# A helical minibinder against a Caldisericota oxidoreductase domain

The target comes from an oxidoreductase molybdopterin-binding domain-containing protein of Caldisericota: MGEFKMPPGQKPSARLYPISVFGKPKEIDIDKYSVKITGLVKEEKIIPLKEILKLLKESVQFDIHCVDGWSYLGAVFSGIYPRTLFEEVSVLPEGKFVMVKNLDGYSTDLPLDFLLSDNSFLAYEIDGKPLDIANGYPLRLVVNGKYAYKDAKWVVEFEVIDEDIPGYWEKKGYSRKADVYENDRFEKK

The starting binder has 63 residues: SLIRRFIALLILLIKNGYSEEYAIALFEKFKEMDSADQRKQIKALKNRMRKNGIKLDEVEKLQ

In silico complex, binder last:
Amino acid sequence: MGEFKMPPGQKPSARLYPISVFGKPKEIDIDKYSVKITGLVKEEKIIPLKEILKLLKESVQFDIHCVDGWSYLGAVFSGIYPRTLFEEVSVLPEGKFVMVKNLDGYSTDLPLDFLLSDNSFLAYEIDGKPLDIANGYPLRLVVNGKYAYKDAKWVVEFEVIDEDIPGYWEKKGYSRKADVYENDRFEKK
Amino acid sequence: SLIRRFIALLILLIKNGYSEEYAIALFEKFKEMDSADQRKQIKALKNRMRKNGIKLDEVEKLQ
């Protein structure tokens, strides 16, 4: 990855602009909010948000890169690594990808090994403050080195799957790898 | 000071061949933060630099 430089076609932004296909949720029942791990796993898991918030808080610095050409640099996210939720999950041998699903019906996929790496993070705070709803409160998946349509706001499910299945924007022609330093915005025909 | 410590990290980035434009953008954000957030930024940037193989020996002598 090409850390600590502006990716091709990106300019710094002073703000993290929320962009949502379906608008932000008007209300979220925090007491009933959970994250499911489903699909190609031995047993499905349901992890209540309250249990996630009790886990040891970690922090990462990632840049957020909108495919439209703006970047929010040096954001300090607090939360947990997704691999912590997978620690006692037995993934079946065919499980190579994950579909990340949001409360609003948005989805995007990632290689499972990328989700479980240091380059994926489940955040509930940004720059020392809680995320606002428009930017993914209570739980946002942020990914390092990919365009922000690979982030998932209001995450409710990780479905383990056996192949690269396009999510919302990928179905519309946006890149499946979404590598920002390779200027990889659109899927080649 | 926190500003001096952050600038030392940015100079180290540039010495290691990273972008001046990027470093300037980080500083513009940093200088508007309160001291609690500045401390978090310094810690997070140091960790990110270490993950990228940057040795911090010379800047840690300033603490």
């Amino acid at each position: 990855m090409g850390e600590f430089k502006m990716p091709p076609g990106q300019k710094p932004s002073a703000r993290l602009y929320p962009i949502s296909v379906f608008g932000k949720p008007k209300e979220i029942d925090i007491d009933k909010y959970s994250v499911k791990i489903t699909g190609l796993v031995k047993e499905e898991k349901i992890i209540p948000l309250k249990e996630i918030l009790k886990l040891l808080k970690e922090s990462v610095q990632f840049d957020i890169h909108c495919v439209d050409g703006w970047s929010y640099l040096g954001a300090v996210f607090s939360g947990i690594y997704p691999r912590t939720l997978f620690e006692e999950v037995s993934v079946l041998p065919e499980g190579k990808f994950v579909m990340v699903k949001n409360l609003d019906g948005y989805s995007t996929d990632l290689p499972l090994d990328f989700l479980l790496s240091d380059n994926s993070f489940l955040a509930y705070e940004i720059d020392g403050k809680p995320l606002d709803i428009a930017n993914g409160y209570p739980l946002r998946l942020v990914v390092n080195g990919k365009y922000a349509y690979k982030d998932a706001k209001w995450v409710v499910e990780f479905e383990v799957i056996d192949e690269d299945i396009p999510g919302y924007w990928e179905k519309k022609g946006y890149s499946r790898k979404a590598d920002v330093y390779e200027n990889d915005r659109f899927e080649k025909k | 000071s926190l500003i001096r410590r952050f600038i030392a990290l940015l100079i180290l980035l540039i010495k290691n061949g990273y972008s001046e434009e990027y470093a300037i953008a980080l500083f513009e954000k940093f200088k508007e933060m309160d001291s609690a957030d500045q401390r978090k930024q310094i810690k997070a940037l140091k960790n990110r630099m270490r993950k990228n193989g940057i040795k911090l020996d010379e800047v840690e002598k300033l603490q």

The site combines the target's N-terminal stretch, E3 to M6, with strand residues Q61, D63, Y72 and V76, the L73–G74 turn, and a loop running from D127 to K129. The binder meets it mostly through helices 2 and 3, with help from helix 1 and the loop that follows it. All structures and binding effects here come from computation, not measurement. Each candidate is built on the best design so far, the incumbent, and compared with it.

## The central face of helices 2 and 3

The first candidate combines L26I and L45Q. The binder's L26 rests against the target's L73, and its L45 against the target's F4. The predicted effect on binding is essentially nil, and the starting design stays. I26 keeps the L73 contact, while Q45 gives up F4 and hydrogen-bonds to the target's Q61. A polar contact may be compensating for lost nonpolar packing.

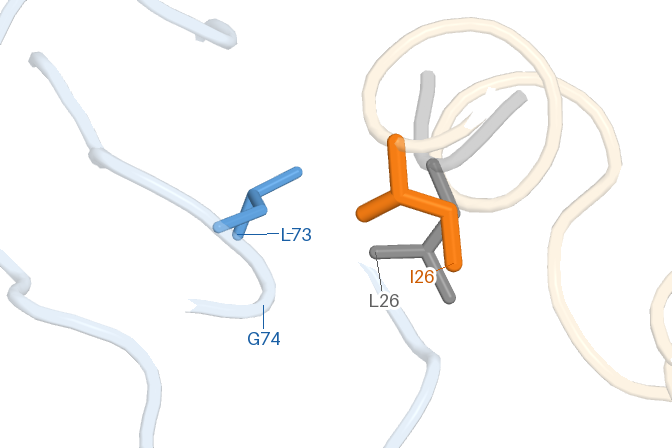
L26I beside the target's L73 and G74, with the old side chain gray, the new one orange and target residues blue. Only one of the repeated predictions is pictured each time, with dashes for its possible hydrogen bonds; a bond that most other predictions lack is treated as absent in the text.

R48N alters a binder arginine that forms salt bridges with the target's E3 and D63, lies against F4 and Q61, and hydrogen-bonds to Q61. Predicted binding trails the incumbent's by a wide margin, and the mutation is dropped. The variant cannot be placed reliably on the target. Asparagine is short and neutral, so it probably can neither reach across this patch nor complement its acidic groups.

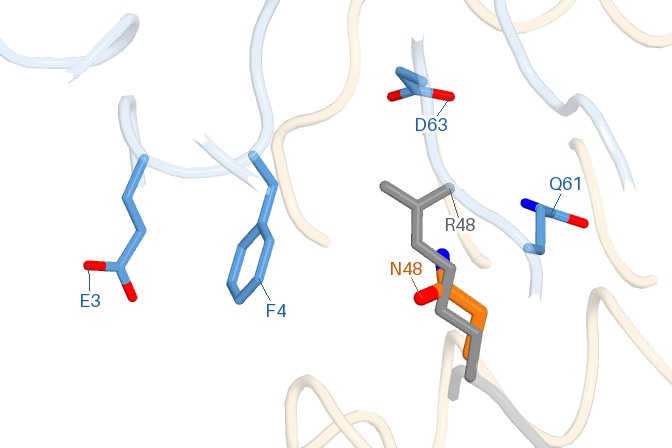
R48N with the target's E3, F4, Q61 and D63.

K29E reverses the charge of a binder lysine that lies along the target's Y72, hydrogen-bonds to the backbone of L73 and G74, and pairs with D127. This variant is likely to bind far less avidly than the incumbent, and is set aside. Again no trustworthy binding geometry emerges. A carboxylate cannot donate hydrogen bonds to backbone carbonyls and would be expected to repel D127.

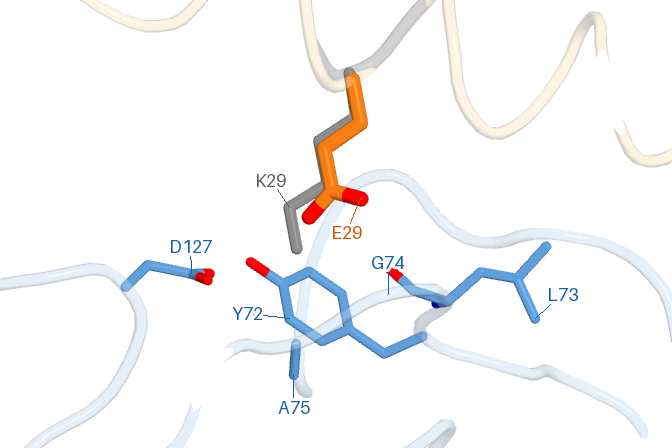
K29E, overlaid on the earlier design's pose, with the target's Y72, L73, G74 and D127.

## Around helix 3 and the target's D127 loop

The next candidate carries L13I and D37Q. The binder's L13 touches the target's F4, and its D37 forms a salt bridge with the target's K129. The computed verdict is favorable, and this becomes the incumbent. I13 still touches F4, while Q37 trades the salt bridge for a hydrogen bond to the backbone of D127. The binder's K40 also comes against the target's G128, and its I54 against F4. Removing a negative charge near D127 may help, but neither mutation can be credited separately.

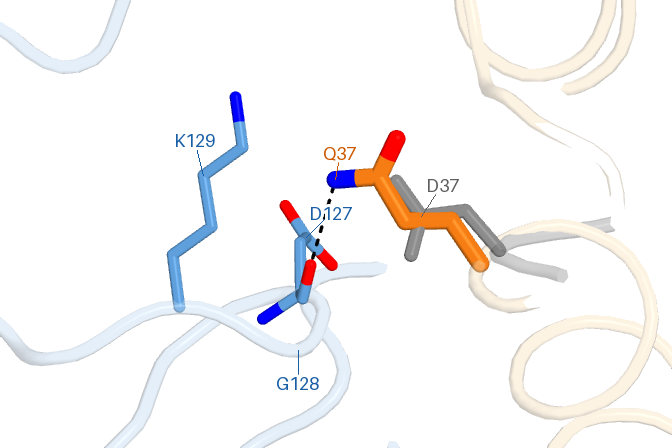
D37Q beside the target's D127, G128 and K129.

K40L replaces that lysine, which lies against the target's G128. Taken on its own, it appears to favor binding in the model, and it joins L13I and D37Q in the incumbent. L40 settles against the target's V76 and D127. Elsewhere the binder's K51 regains its starting hydrogen bond to the target's Y81, and I54 eases away from F4. Leucine probably suits the spot because it covers the nonpolar surface of V76 without bringing a charge along.

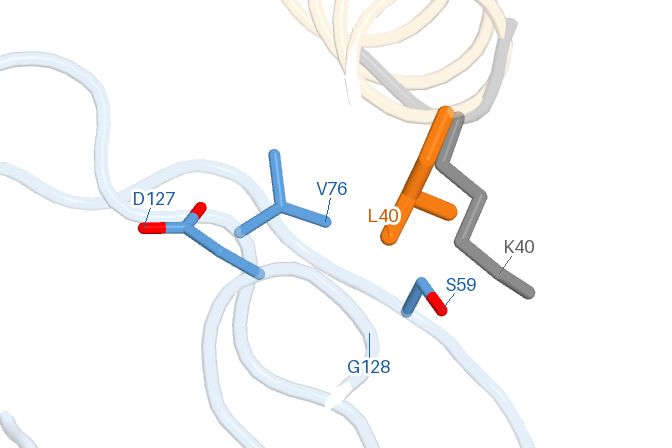
K40L among the target's S59, V76, D127 and G128.

K55N lies in the binder loop after helix 3, where the lysine has no persistent contact with the target. When it is introduced, the modelled complex is about as tight as before, so K55 stays. The asparagine finds no partner either, which likely explains the indifference.

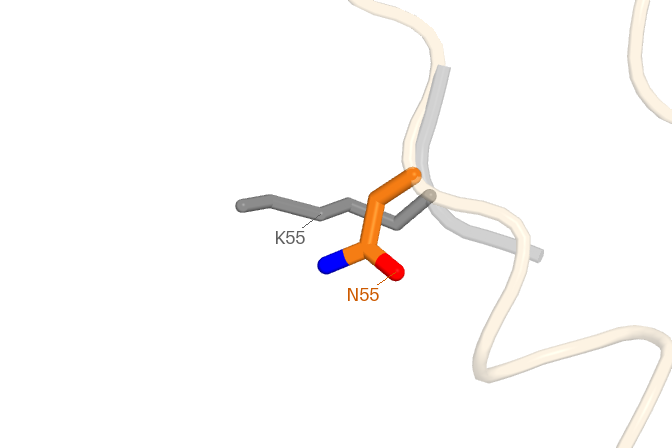
K55N, with no target residue near enough to draw.

## Along the target's N-terminal stretch

I13V comes with S19M. The binder's I13 contacts the target's F4, while its S19 makes a backbone-to-backbone hydrogen bond with F4 and leans on K5. Predicted binding moves downward, and the incumbent stands. V13 still reaches F4 and M19 still meets K5, but the backbone bond is gone. That loss is a plausible cause, although the smaller valine could contribute.

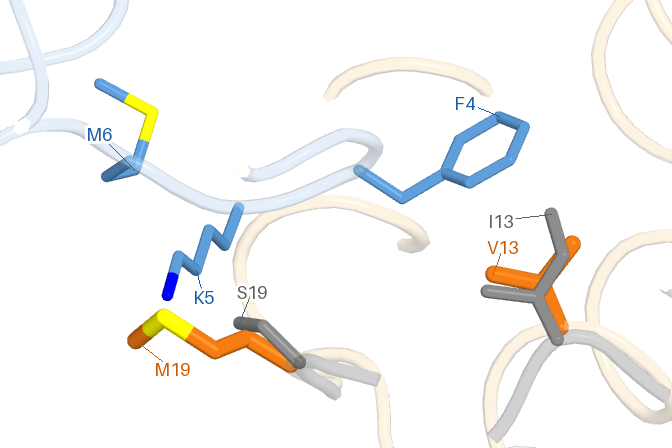
S19M and I13V with the target's F4, K5 and M6.

The following candidate pairs E21P with L45K. The binder's E21 only grazes the target's M6, whereas its L45 sits against F4 and Q61. Computed binding falls far short of the incumbent's, and neither mutation is kept. P21 has no lasting contact, K45 leaves F4 and hydrogen-bonds to Q61, and the bond from K51 to the target's Y81 disappears. Glutamine made a similar trade at position 45 without evident cost, so leaving F4 is an incomplete explanation. A positive charge near the binder's R48, or proline in helix 2, may be responsible.

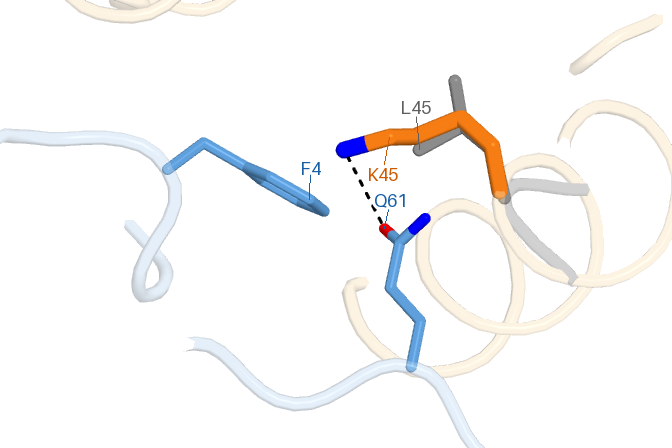
L45K with the target's F4 and Q61.

Y18F and S19E change adjacent binder loop residues. Y18 rests on the target's E3 and F4, and S19 has its backbone bond to F4 and its contact with K5. This variant is likely to bind about as well as the incumbent, which remains in place. F18 preserves the ring's contacts, and E19 keeps those of serine while adding a hydrogen bond to the backbone of M6. The binder's A25 loses touch with the target's P12. Apparently neither hydroxyl is essential when the ring and the backbone pairing survive.

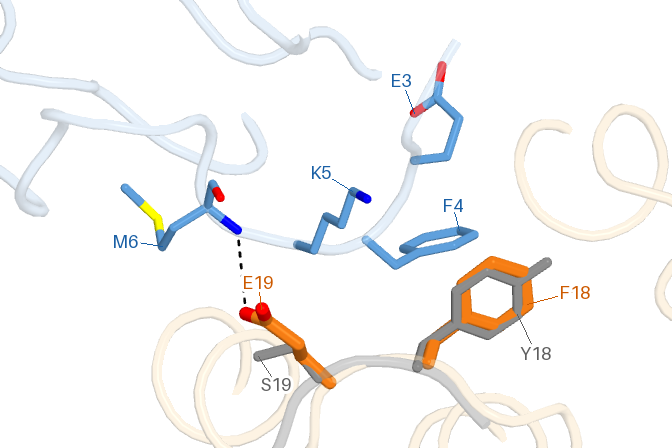
S19E and Y18F along the target's E3, F4, K5 and M6.

## The binder's face opposite Y72 and V76

In the candidate with E21Y and L40N, the outgoing glutamate brushes the target's M6 and the outgoing leucine covers V76 and D127. The computed call is unfavorable, and the pair is discarded. Y21 gains packing against the target's M6 and P12, but N40 scarcely reaches V76, and the binder's Q41 loses a hydrogen bond to D127. Uncovering V76 may outweigh anything tyrosine adds, though the effects are not separated.

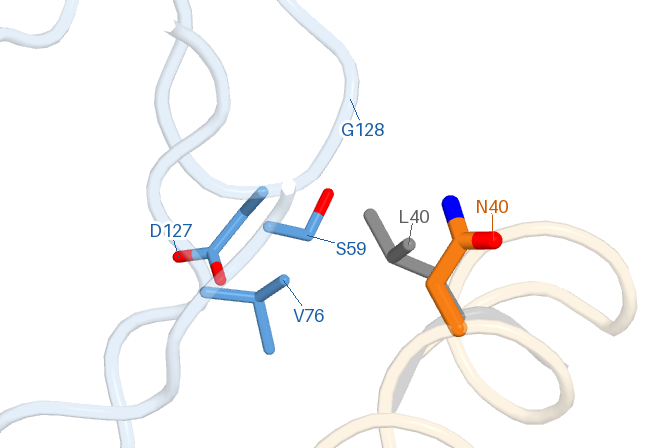
L40N with the target's S59, V76, D127 and G128.

K29F is combined with I54P. In the incumbent, K29 lies along the target's Y72, hydrogen-bonds to it and to the L73 backbone, and pairs with D127; I54 merely skims F4. Together the mutations appear to disfavor binding strongly in the model, and are not retained. F29 meets the target's A14 and Y72, P54 makes no regular contact, and the binder shifts, breaking its K51 link to Y81 and its N52 contact with F4. Phenylalanine likely cannot replace lysine's polar interactions, though the proline may also cost something.

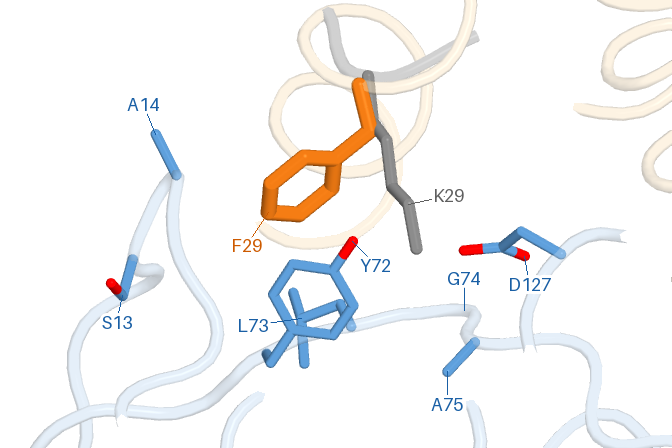
K29F with nearby target residues, including A14, Y72, L73 and D127.

S19I and L40P replace the binder serine paired with the target's F4 backbone and the leucine lying on V76 and D127. With both introduced, the predicted complex is much weaker, and the incumbent holds. I19 loses the backbone bond and only brushes F4 and K5, while P40 hardly meets V76. The binder's Q41 and K51 also lose their hydrogen bonds to Q61 and Y81, respectively. Proline probably distorts helix 3, compounding the losses at both mutated sites.

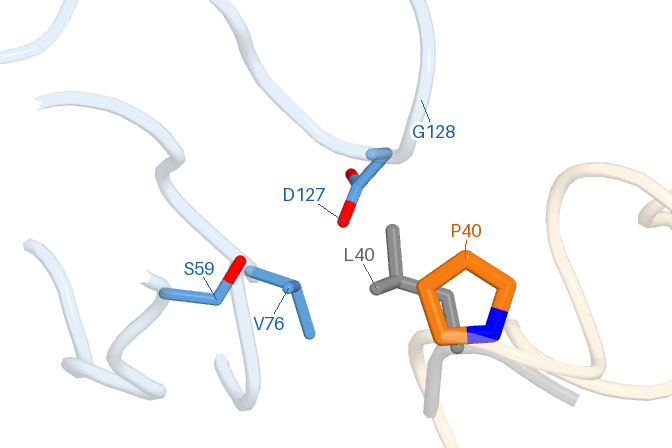
L40P with the target's S59, V76, D127 and G128.

Y22F is paired with K29A. The binder's Y22 nestles among the target's F4, K5, D63 and L73 and hydrogen-bonds to D63, while K29 engages Y72, L73 and D127. The direction of predicted binding is sharply downward, so both original residues stay. F22 keeps much of the packing but loses D63, and A29 makes only glancing contact with the target's P12 to A14. The binder moves, and its S19 lets go of F4 and K5. The result fits the earlier losses at position 29, leaving the value of the tyrosine hydroxyl unresolved.

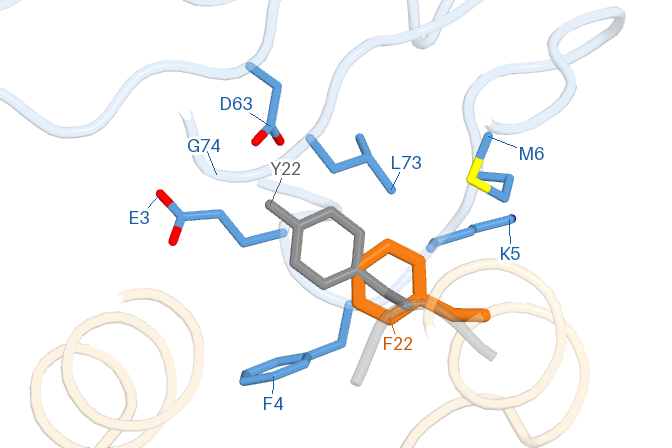
Y22F with surrounding target residues, including F4, K5, M6, D63 and L73.

## Helix 3 at A36 and helix 1 at I14

A36D changes a binder alanine with no sustained target contact. Modelled binding resembles the incumbent's, and alanine is kept. D36 also stays clear of the target, so its charge presumably has little to act on.

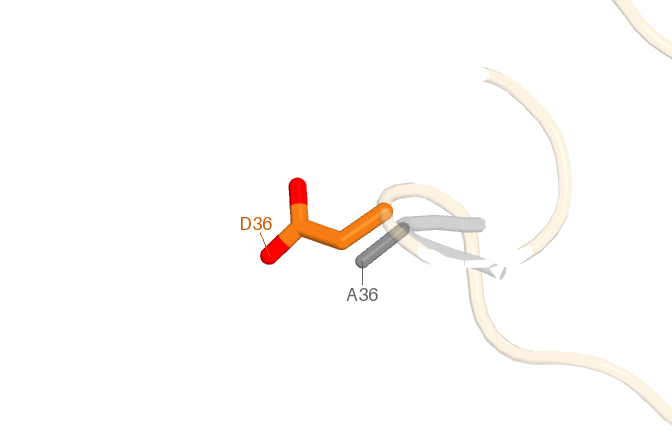
A36D, with no target residue within drawing range.

I14V shortens a binder side chain that likewise has no regular partner on the target. The variant is expected to bind about as avidly as the incumbent, and is not adopted. V14 remains off the interface. The binder's A25 loses contact with the target's P12, apparently at little cost.

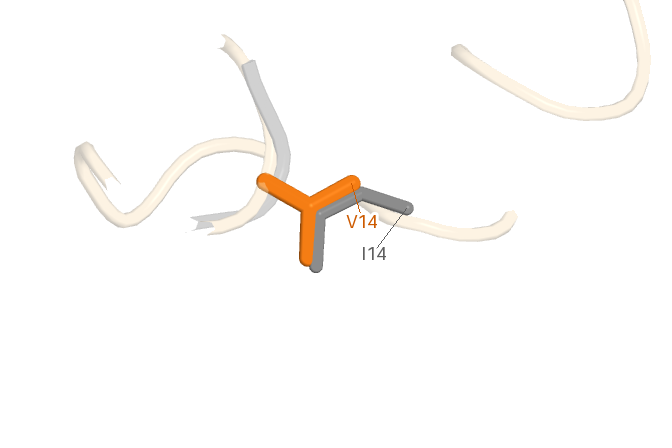
I14V, with no target residue close enough to show.

## What this target wants

The best design overall carries L13I, D37Q and K40L, has a confidently modelled interface, and is predicted to bind far better than the start: SLIRRFIALLILIIKNGYSEEYAIALFEKFKEMDSAQQRLQIKALKNRMRKNGIKLDEVEKLQ

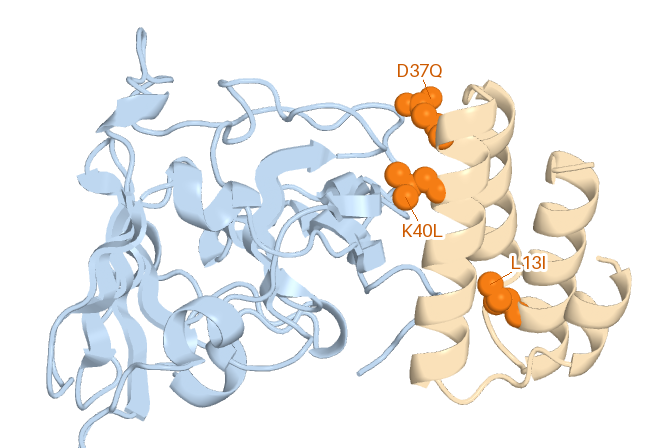
The final complex, with the target pale blue, the binder pale orange and side chains that differ from the start as orange spheres.

The predictions favor long, positively charged side chains at two binder positions: R48 against the target's E3, Q61 and D63, and K29 against Y72, the L73 backbone and D127. They also favor leucine at 40 over the target's V76, the only improvement isolated to a single mutation. Isoleucine at 13 and glutamine at 37 are supported as a pair.

The target's F4 is surrounded by the binder's I13, Y18, Y22, L45, R48, M49 and N52. The models support keeping rings at 18 and 22, and a residue at 19, such as serine or glutamate, that preserves the backbone bond to F4. Positions 14, 36 and 55 tolerate the changes tried, as do 26 and 45 in the L26I and L45Q pair.

The changes to avoid, on these predictions, are removing the positive charge at 29 or 48 and, less certainly because they came with other mutations, methionine or isoleucine at 19, asparagine at 40, lysine at 45, and proline in the contacting helices.